Scientist: The target is a zinc ribbon domain-containing protein from Chloroflexota: MMHIRCQRCGWSFTLSQEAVAAALEEVEAQKARHYSLECPHCRKVIKVPVQELRRHRPLSPQPESPPETQDSQE

The starting antibody Fv, numbered sequentially along each chain, is: VH: EVQLVESGGGLVQPGGSLRLSCAASGFDTSRYYMHWVRKAPGKGLEWVARINARSGSTRYADSVKGRFTISADTSKNTAYLQMNSLRAEDTAVYYCSRAMPGYVLASDYWGQGTLVTVSS VL: DIQMTQSPSSLSASVGDRVTITCRASQDIDDNLAWYQEKPGKAPKLLIYSASTLESGVPSRFSGSRSGTDFTLTISSLQPEDFATYYCQQYDSSPRTFGQGTKVEIK

Modelled complex:
Amino acid sequence: MMHIRCQRCGWSFTLSQEAVAAALEEVEAQKARHYSLECPHCRKVIKVPVQELRRHRPLSPQPESPPETQDSQE
Amino acid sequence: EVQLVESGGGLVQPGGSLRLSCAASGFDTSRYYMHWVRKAPGKGLEWVARINARSGSTRYADSVKGRFTISADTSKNTAYLQMNSLRAEDTAVYYCSRAMPGYVLASDYWGQGTLVTVSS
Amino acid sequence: DIQMTQSPSSLSASVGDRVTITCRASQDIDDNLAWYQEKPGKAPKLLIYSASTLESGVPSRFSGSRSGTDFTLTISSLQPEDFATYYCQQYDSSPRTFGQGTKVEIK
């Protein structure tokens, strides 16, 4: 799992191993430097660096979809 | 080849309803955010709604909340905009567009639009 | 909601002129800004995203820049096909908002 905290509002949420793998597939196919998400609380775009995604890369193949955020609170 | 084709526009009286369709080809809508954007006569572009077609997560402009519902059918590769309680100010050309969720959230492909006229 | 103030509302220019269009955001949006071109009867076209990154297939005479919350679209040498209305859009947070547009007319 990958923990993300919105820098604007402080809201915390997580990406599953499957979500991280899907995000990596997408950014590597497009040669992007980061993956963009909307904060579920304040709707700010959060840019997750490819390097952070790689640090959480799962060993197994992943689902097809890009990740979507789920609400969570600290 | 990426294409987006809007349909379902037409003339409707105030208080009426229409459903717009955005048929996509050349890509899988489940991998993208799909947007509706409108342009009223003599006015600029206004974002209306978006959906993540895989998760069903939606967002709406305040001007349409409670009246419009965006949806998607991934088996038909089509997004929809259900417009209820239509008002004269909803008269516009309605575009659908896609935005790549993994890299840039700007809209890289747009359809040609469908005209909605709300008039007595 | 983030307000995008675009200027000018319209301008007239000759082929070969340098054209500059600006947008100001009401709050910090990082580089989460796009520029679109709209021609009558045609779909809007993405020109620039991330404030300064040129979309594939867009002529190099188009460029974008950012200074804080001020964003600029520049056409270095206006061509006949550049008659259009140009919009900025922020995608930093929902709702996504557009500037009011700048109509570029040939003199």

Colleague: All structures and effects on binding here are computed predictions, not measurements.

Scientist: What does HC R31->Y + Y103->S do? In CDR-H1, R31 forms a salt bridge with target E26. In CDR-H3, Y103 rests against target Q30 and A32, with a backbone hydrogen bond to S36.

Colleague: The pair comes out ahead in the prediction and becomes the current lead. The pose shifts: HC Y31 lies against target E25, E26 and A29 and hydrogen-bonds to E25 and Q30, while HC S103 nestles against target Y35 and S36. This variant alone cannot apportion the credit.

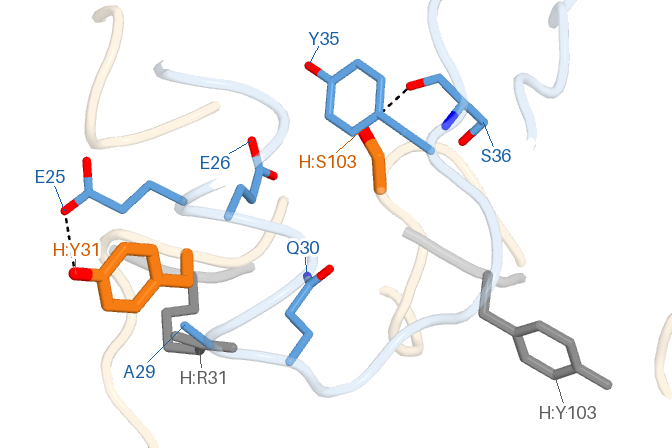
HC R31->Y + Y103->S near target E25, E26, A29, Q30, Y35 and S36, with old side chains gray, new ones orange and target residues blue. Here and below, any dashes link polar atoms that lie close in one sampled model; the text goes by what most predictions agree on, which may be fewer bonds.

Scientist: And HC Y31->R alone, giving up those contacts?

Colleague: It underperforms in silico. Arginine regains the salt bridge to target E26, but the pose moves and neighboring HC contacts with target Q30 disappear. A broad ring seems to suit this helical surface better.

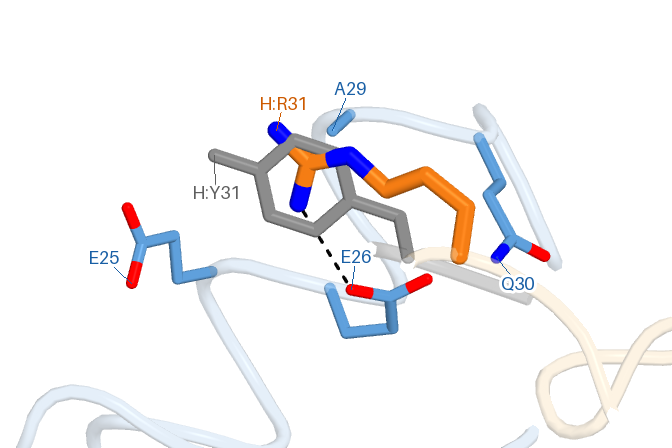
HC Y31->R near target E25, E26, A29 and Q30.

Scientist: HC N52, in CDR-H2, only grazes target E26. What about N52->K?

Colleague: That comes out far ahead in the prediction and is the new lead. The longer, positive lysine forms a salt bridge with target E26, the likely source of the gain. HC Y33 and S103 also gain hydrogen bonds to target S36 and K47, respectively.

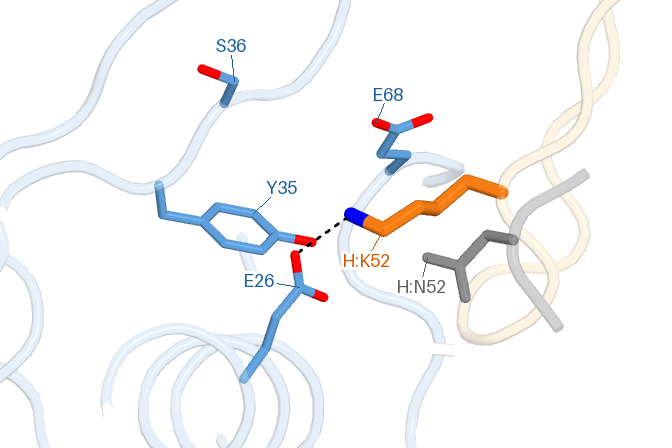
HC N52->K near target E26, Y35 and S36.

Scientist: How does HC Y33->F fare in CDR-H1, without the hydroxyl for that bond to the backbone of target S36?

Colleague: It is predicted to be neutral, so the lead stands. Phenylalanine only brushes target S36, which suggests the hydrogen bond is dispensable.

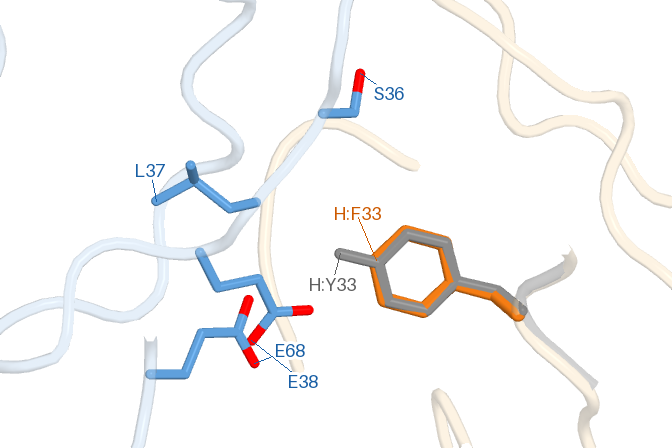
HC Y33->F near target S36, L37 and E38.

Scientist: HC S103 now sits against target H34 and K47, with a backbone hydrogen bond to K47. What happens with S103->Y?

Colleague: The variant falls behind in the prediction. Tyrosine touches the same residues but loses that bond, and LC R96 loses its salt bridge to target E38. The smaller serine probably lets the loop settle better.

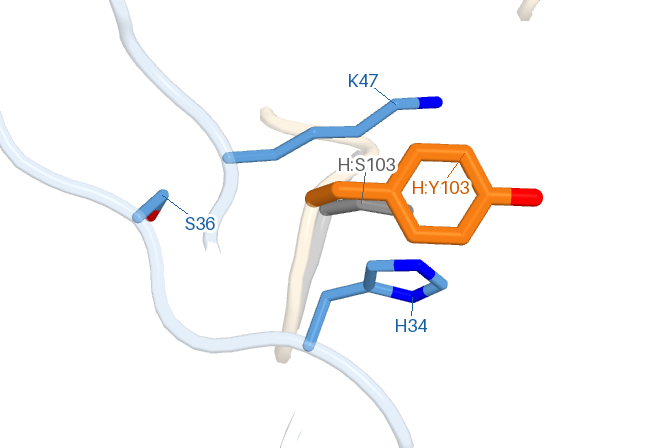
HC S103->Y near target H34, S36 and K47.

Scientist: In CDR-L1, LC N32 hydrogen-bonds to target K47. What does N32->D do?

Colleague: It is predicted to be helpful and joins the current lead. Aspartate makes a salt bridge with target K47, presumably gaining charge attraction with little alteration in shape.

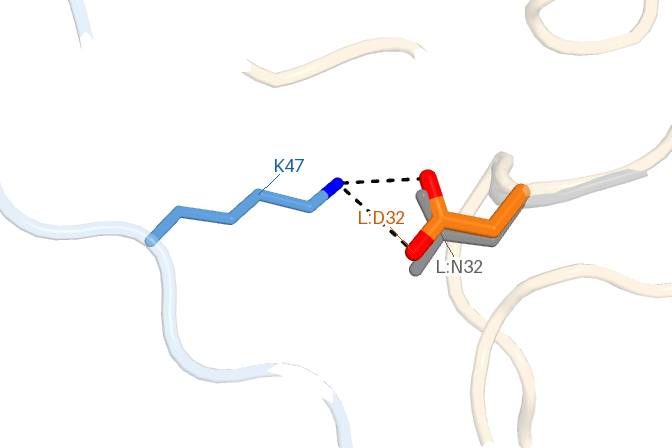
LC N32->D beside target K47.

Scientist: What about HC V104->I, at a CDR-H3 position with no consistent target contact?

Colleague: The prediction is about level, and valine stays. Isoleucine reaches target S36 and L37, but the added packing apparently counts for little.

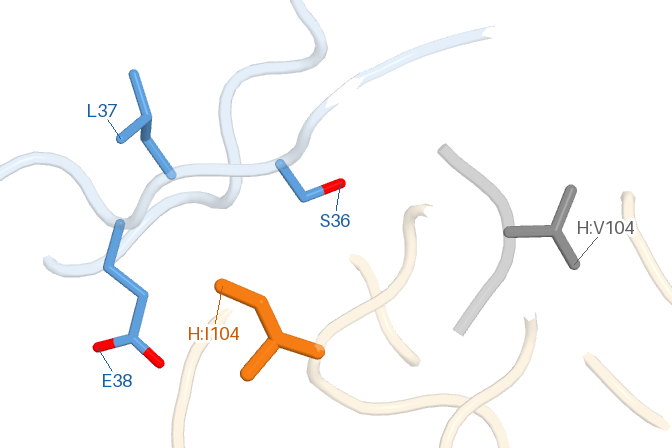
HC V104->I near target S36, L37 and E38.

Scientist: LC P95, in CDR-L3, also lacks a stable contact. How does P95->A do?

Colleague: It is predicted to be very harmful. Alanine makes no lasting contact either, but neighboring LC R96 loses its salt bridge to target E38. Proline's rigidity may hold the loop in its binding shape.

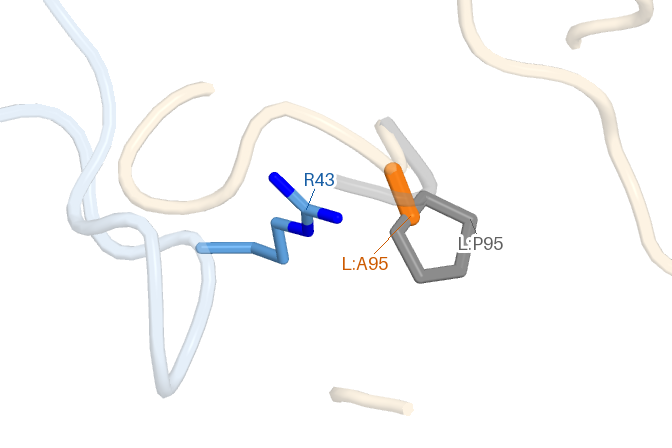
LC P95->A near target R43.

Scientist: In the same loop, LC Y91 just skims target V45. And Y91->R?

Colleague: That underperforms badly in silico. Arginine still hardly touches target V45, and LC S94 loses its backbone pairing with target R43. Perhaps the ring supports the loop, or positive charge is unwelcome facing this basic stretch. The contacts don't settle it.

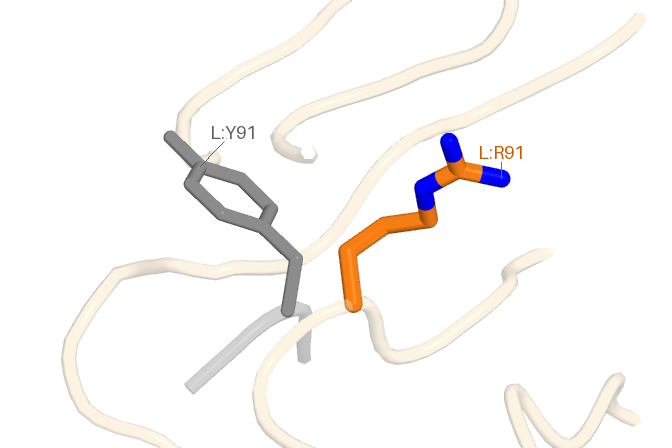
LC Y91->R, with no target residue close enough to draw.

Scientist: What does HC K52->N do to the current lead, where the lysine pairs with target E26?

Colleague: It comes out far behind in the prediction. Asparagine scarcely reaches target E26, and the salt bridge from LC R96 to target E38 goes too. The lysine may steady the wider interface.

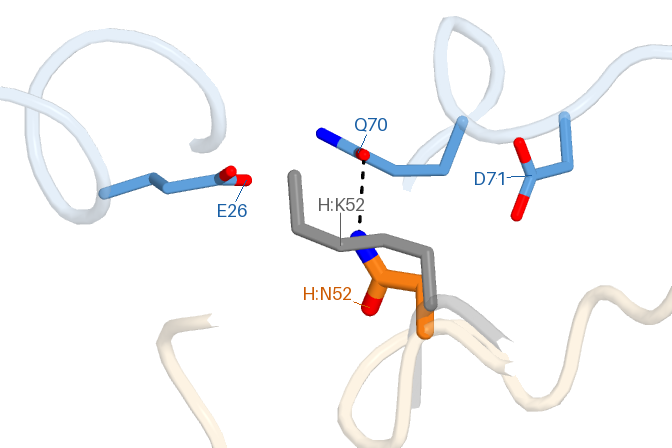
HC K52->N near target E26, Q70 and D71.

Scientist: How about HC T29->I + V104->I, in CDR-H1 and CDR-H3? Neither original residue keeps a target contact.

Colleague: Together they are predicted to be harmless but no help, and are not kept. Neither isoleucine engages the target consistently, so the earlier packing at HC 104 looks unreliable.

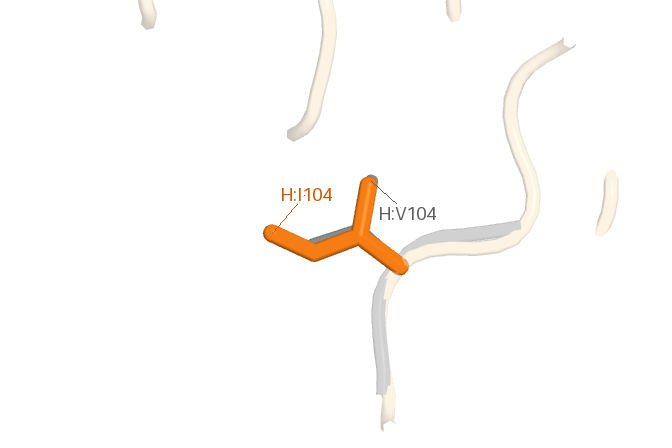
HC V104->I from this pair, with no target residue close enough to draw.

Scientist: And HC G102->S + LC S93->W? The CDR-H3 glycine has a backbone hydrogen bond to target S36. The CDR-L3 serine lightly touches target R8, R43, K44 and V45.

Colleague: The pair lands far behind in the prediction. The pose shifts, with HC S102 contacting target V27 and Q30 in place of S36, and LC W93 lying against target R8, C42 and K44. Added bulk may displace the loops, but either change could be responsible.

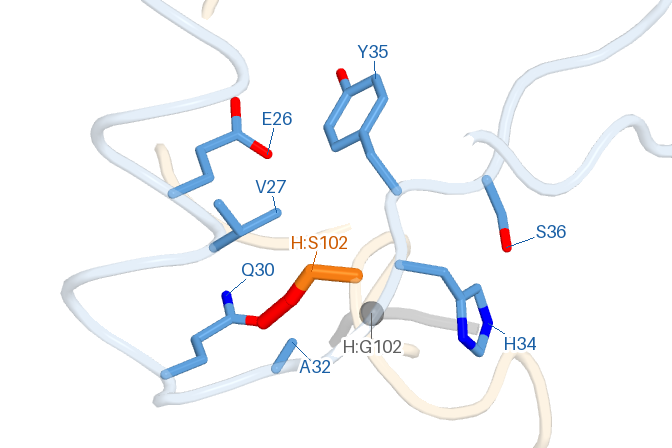
HC G102->S from this pair, near target V27, Q30 and S36.

Scientist: HC R50, in CDR-H2, has a salt bridge to target E38. What about R50->Q?

Colleague: It performs about the same in silico, so arginine stays. Glutamine hydrogen-bonds to target E38, which HC R59 and LC R96 still pair with, probably making another positive charge redundant.

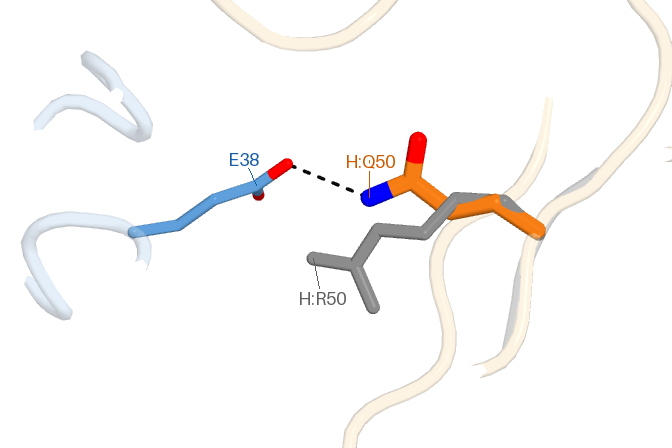
HC R50->Q beside target E38.

Scientist: What does HC Y33->K do, replacing the tyrosine that bonds to the backbone of target S36?

Colleague: It is predicted to be harmful. The new lysine hydrogen-bonds to target S36 and forms a salt bridge with E26, but HC K52 loses its own bridge there. The lysines seem to compete. Since phenylalanine is tolerated, losing the ring may also matter.

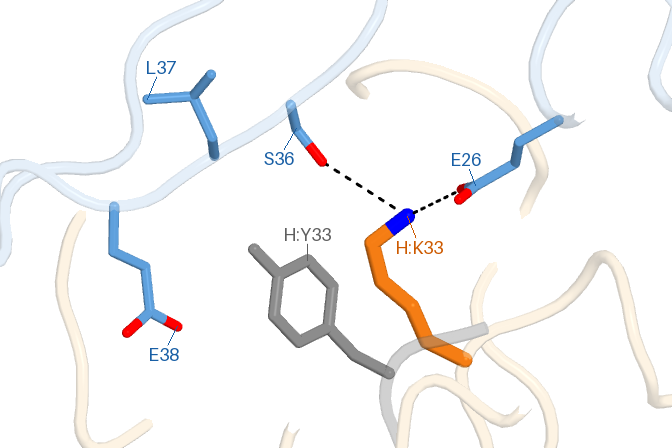
HC Y33->K near target E26, S36, L37 and E38.

Scientist: LC D30, in CDR-L1, now makes only glancing contact with target K44. How does D30->Q fare?

Colleague: The prediction hardly moves, and the lead is unchanged. Glutamine is just as peripheral to target K44, so the charge here seems to add little.

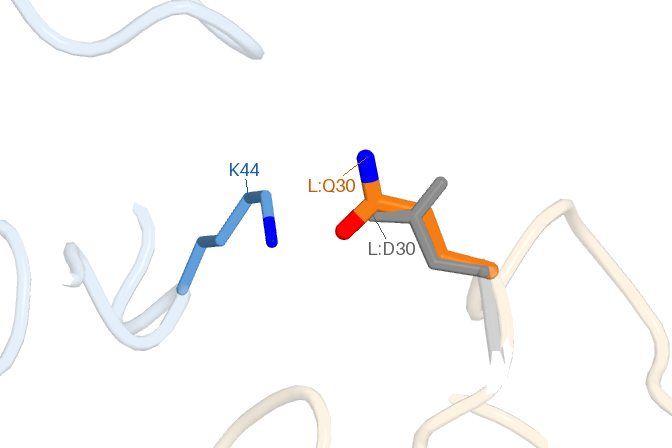
LC D30->Q near target K44.

Scientist: And HC K52->S, replacing the partner of target E26 with something small?

Colleague: It underperforms by a wide margin in silico. Serine has no stable target contact, and hydrogen bonds to target A22, S36 and K47 vanish elsewhere. As with asparagine, the position appears to need lysine's reach and charge.

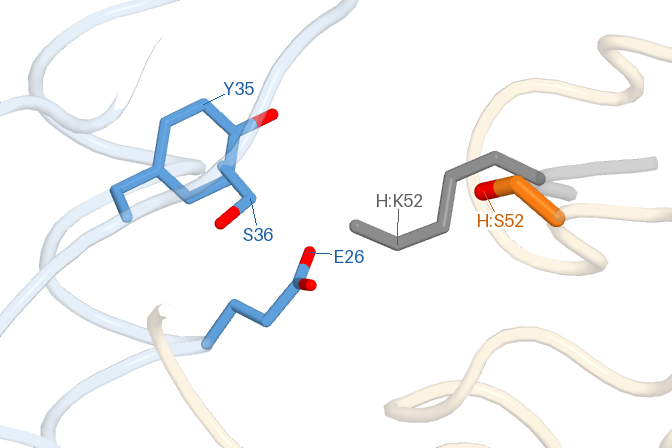
HC K52->S near target E26, Y35 and S36.

Scientist: What about HC R50->H, at the arginine paired with target E38?

Colleague: It comes out even in the prediction and is not adopted. Histidine makes minimal contact with target E38, again suggesting that the other arginines suffice.

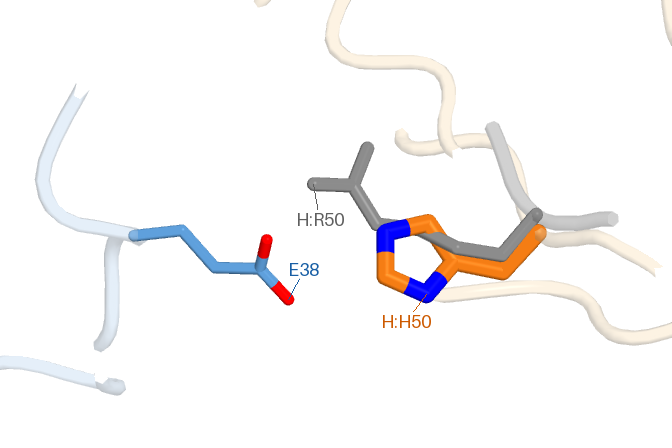
HC R50->H beside target E38.

Scientist: Which design is best overall?

Colleague: The one carrying HC R31->Y + N52->K + Y103->S + LC N32->D. It comes out far ahead of the start in the prediction, with a confidently modelled interface: VH: EVQLVESGGGLVQPGGSLRLSCAASGFDTSYYYMHWVRKAPGKGLEWVARIKARSGSTRYADSVKGRFTISADTSKNTAYLQMNSLRAEDTAVYYCSRAMPGSVLASDYWGQGTLVTVSS VL: DIQMTQSPSSLSASVGDRVTITCRASQDIDDDLAWYQEKPGKAPKLLIYSASTLESGVPSRFSGSRSGTDFTLTISSLQPEDFATYYCQQYDSSPRTFGQGTKVEIK

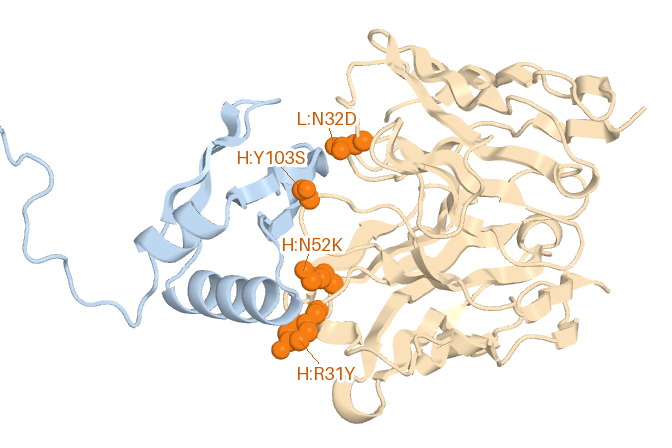
The final complex, with the target pale blue, the binder pale orange and the changed side chains as orange spheres.

Scientist: So what does this target want from a binder?

Colleague: The predictions favor well-placed complementary charges. Above all, target E26 wants a long, positive partner, lysine at HC 52. Target K47 prefers aspartate at LC 32. HC R54 also pairs with target E25, HC R59 and LC R96 with target E38, and LC D92 with target R8 and K44, though none of those is tested individually.

For shape, the predictions favor tyrosine at HC 31 against the target helix, an aromatic ring at HC 33, and a small serine at HC 103 beside the target strand. LC Y91 and P95 are best kept despite their scant contact, while HC 50 and LC 30 tolerate the substitutions tried. Avoid shortening and neutralizing HC 52, adding a rival lysine at HC 33, putting arginine at LC 91, or enlarging HC 102 and LC 93 together.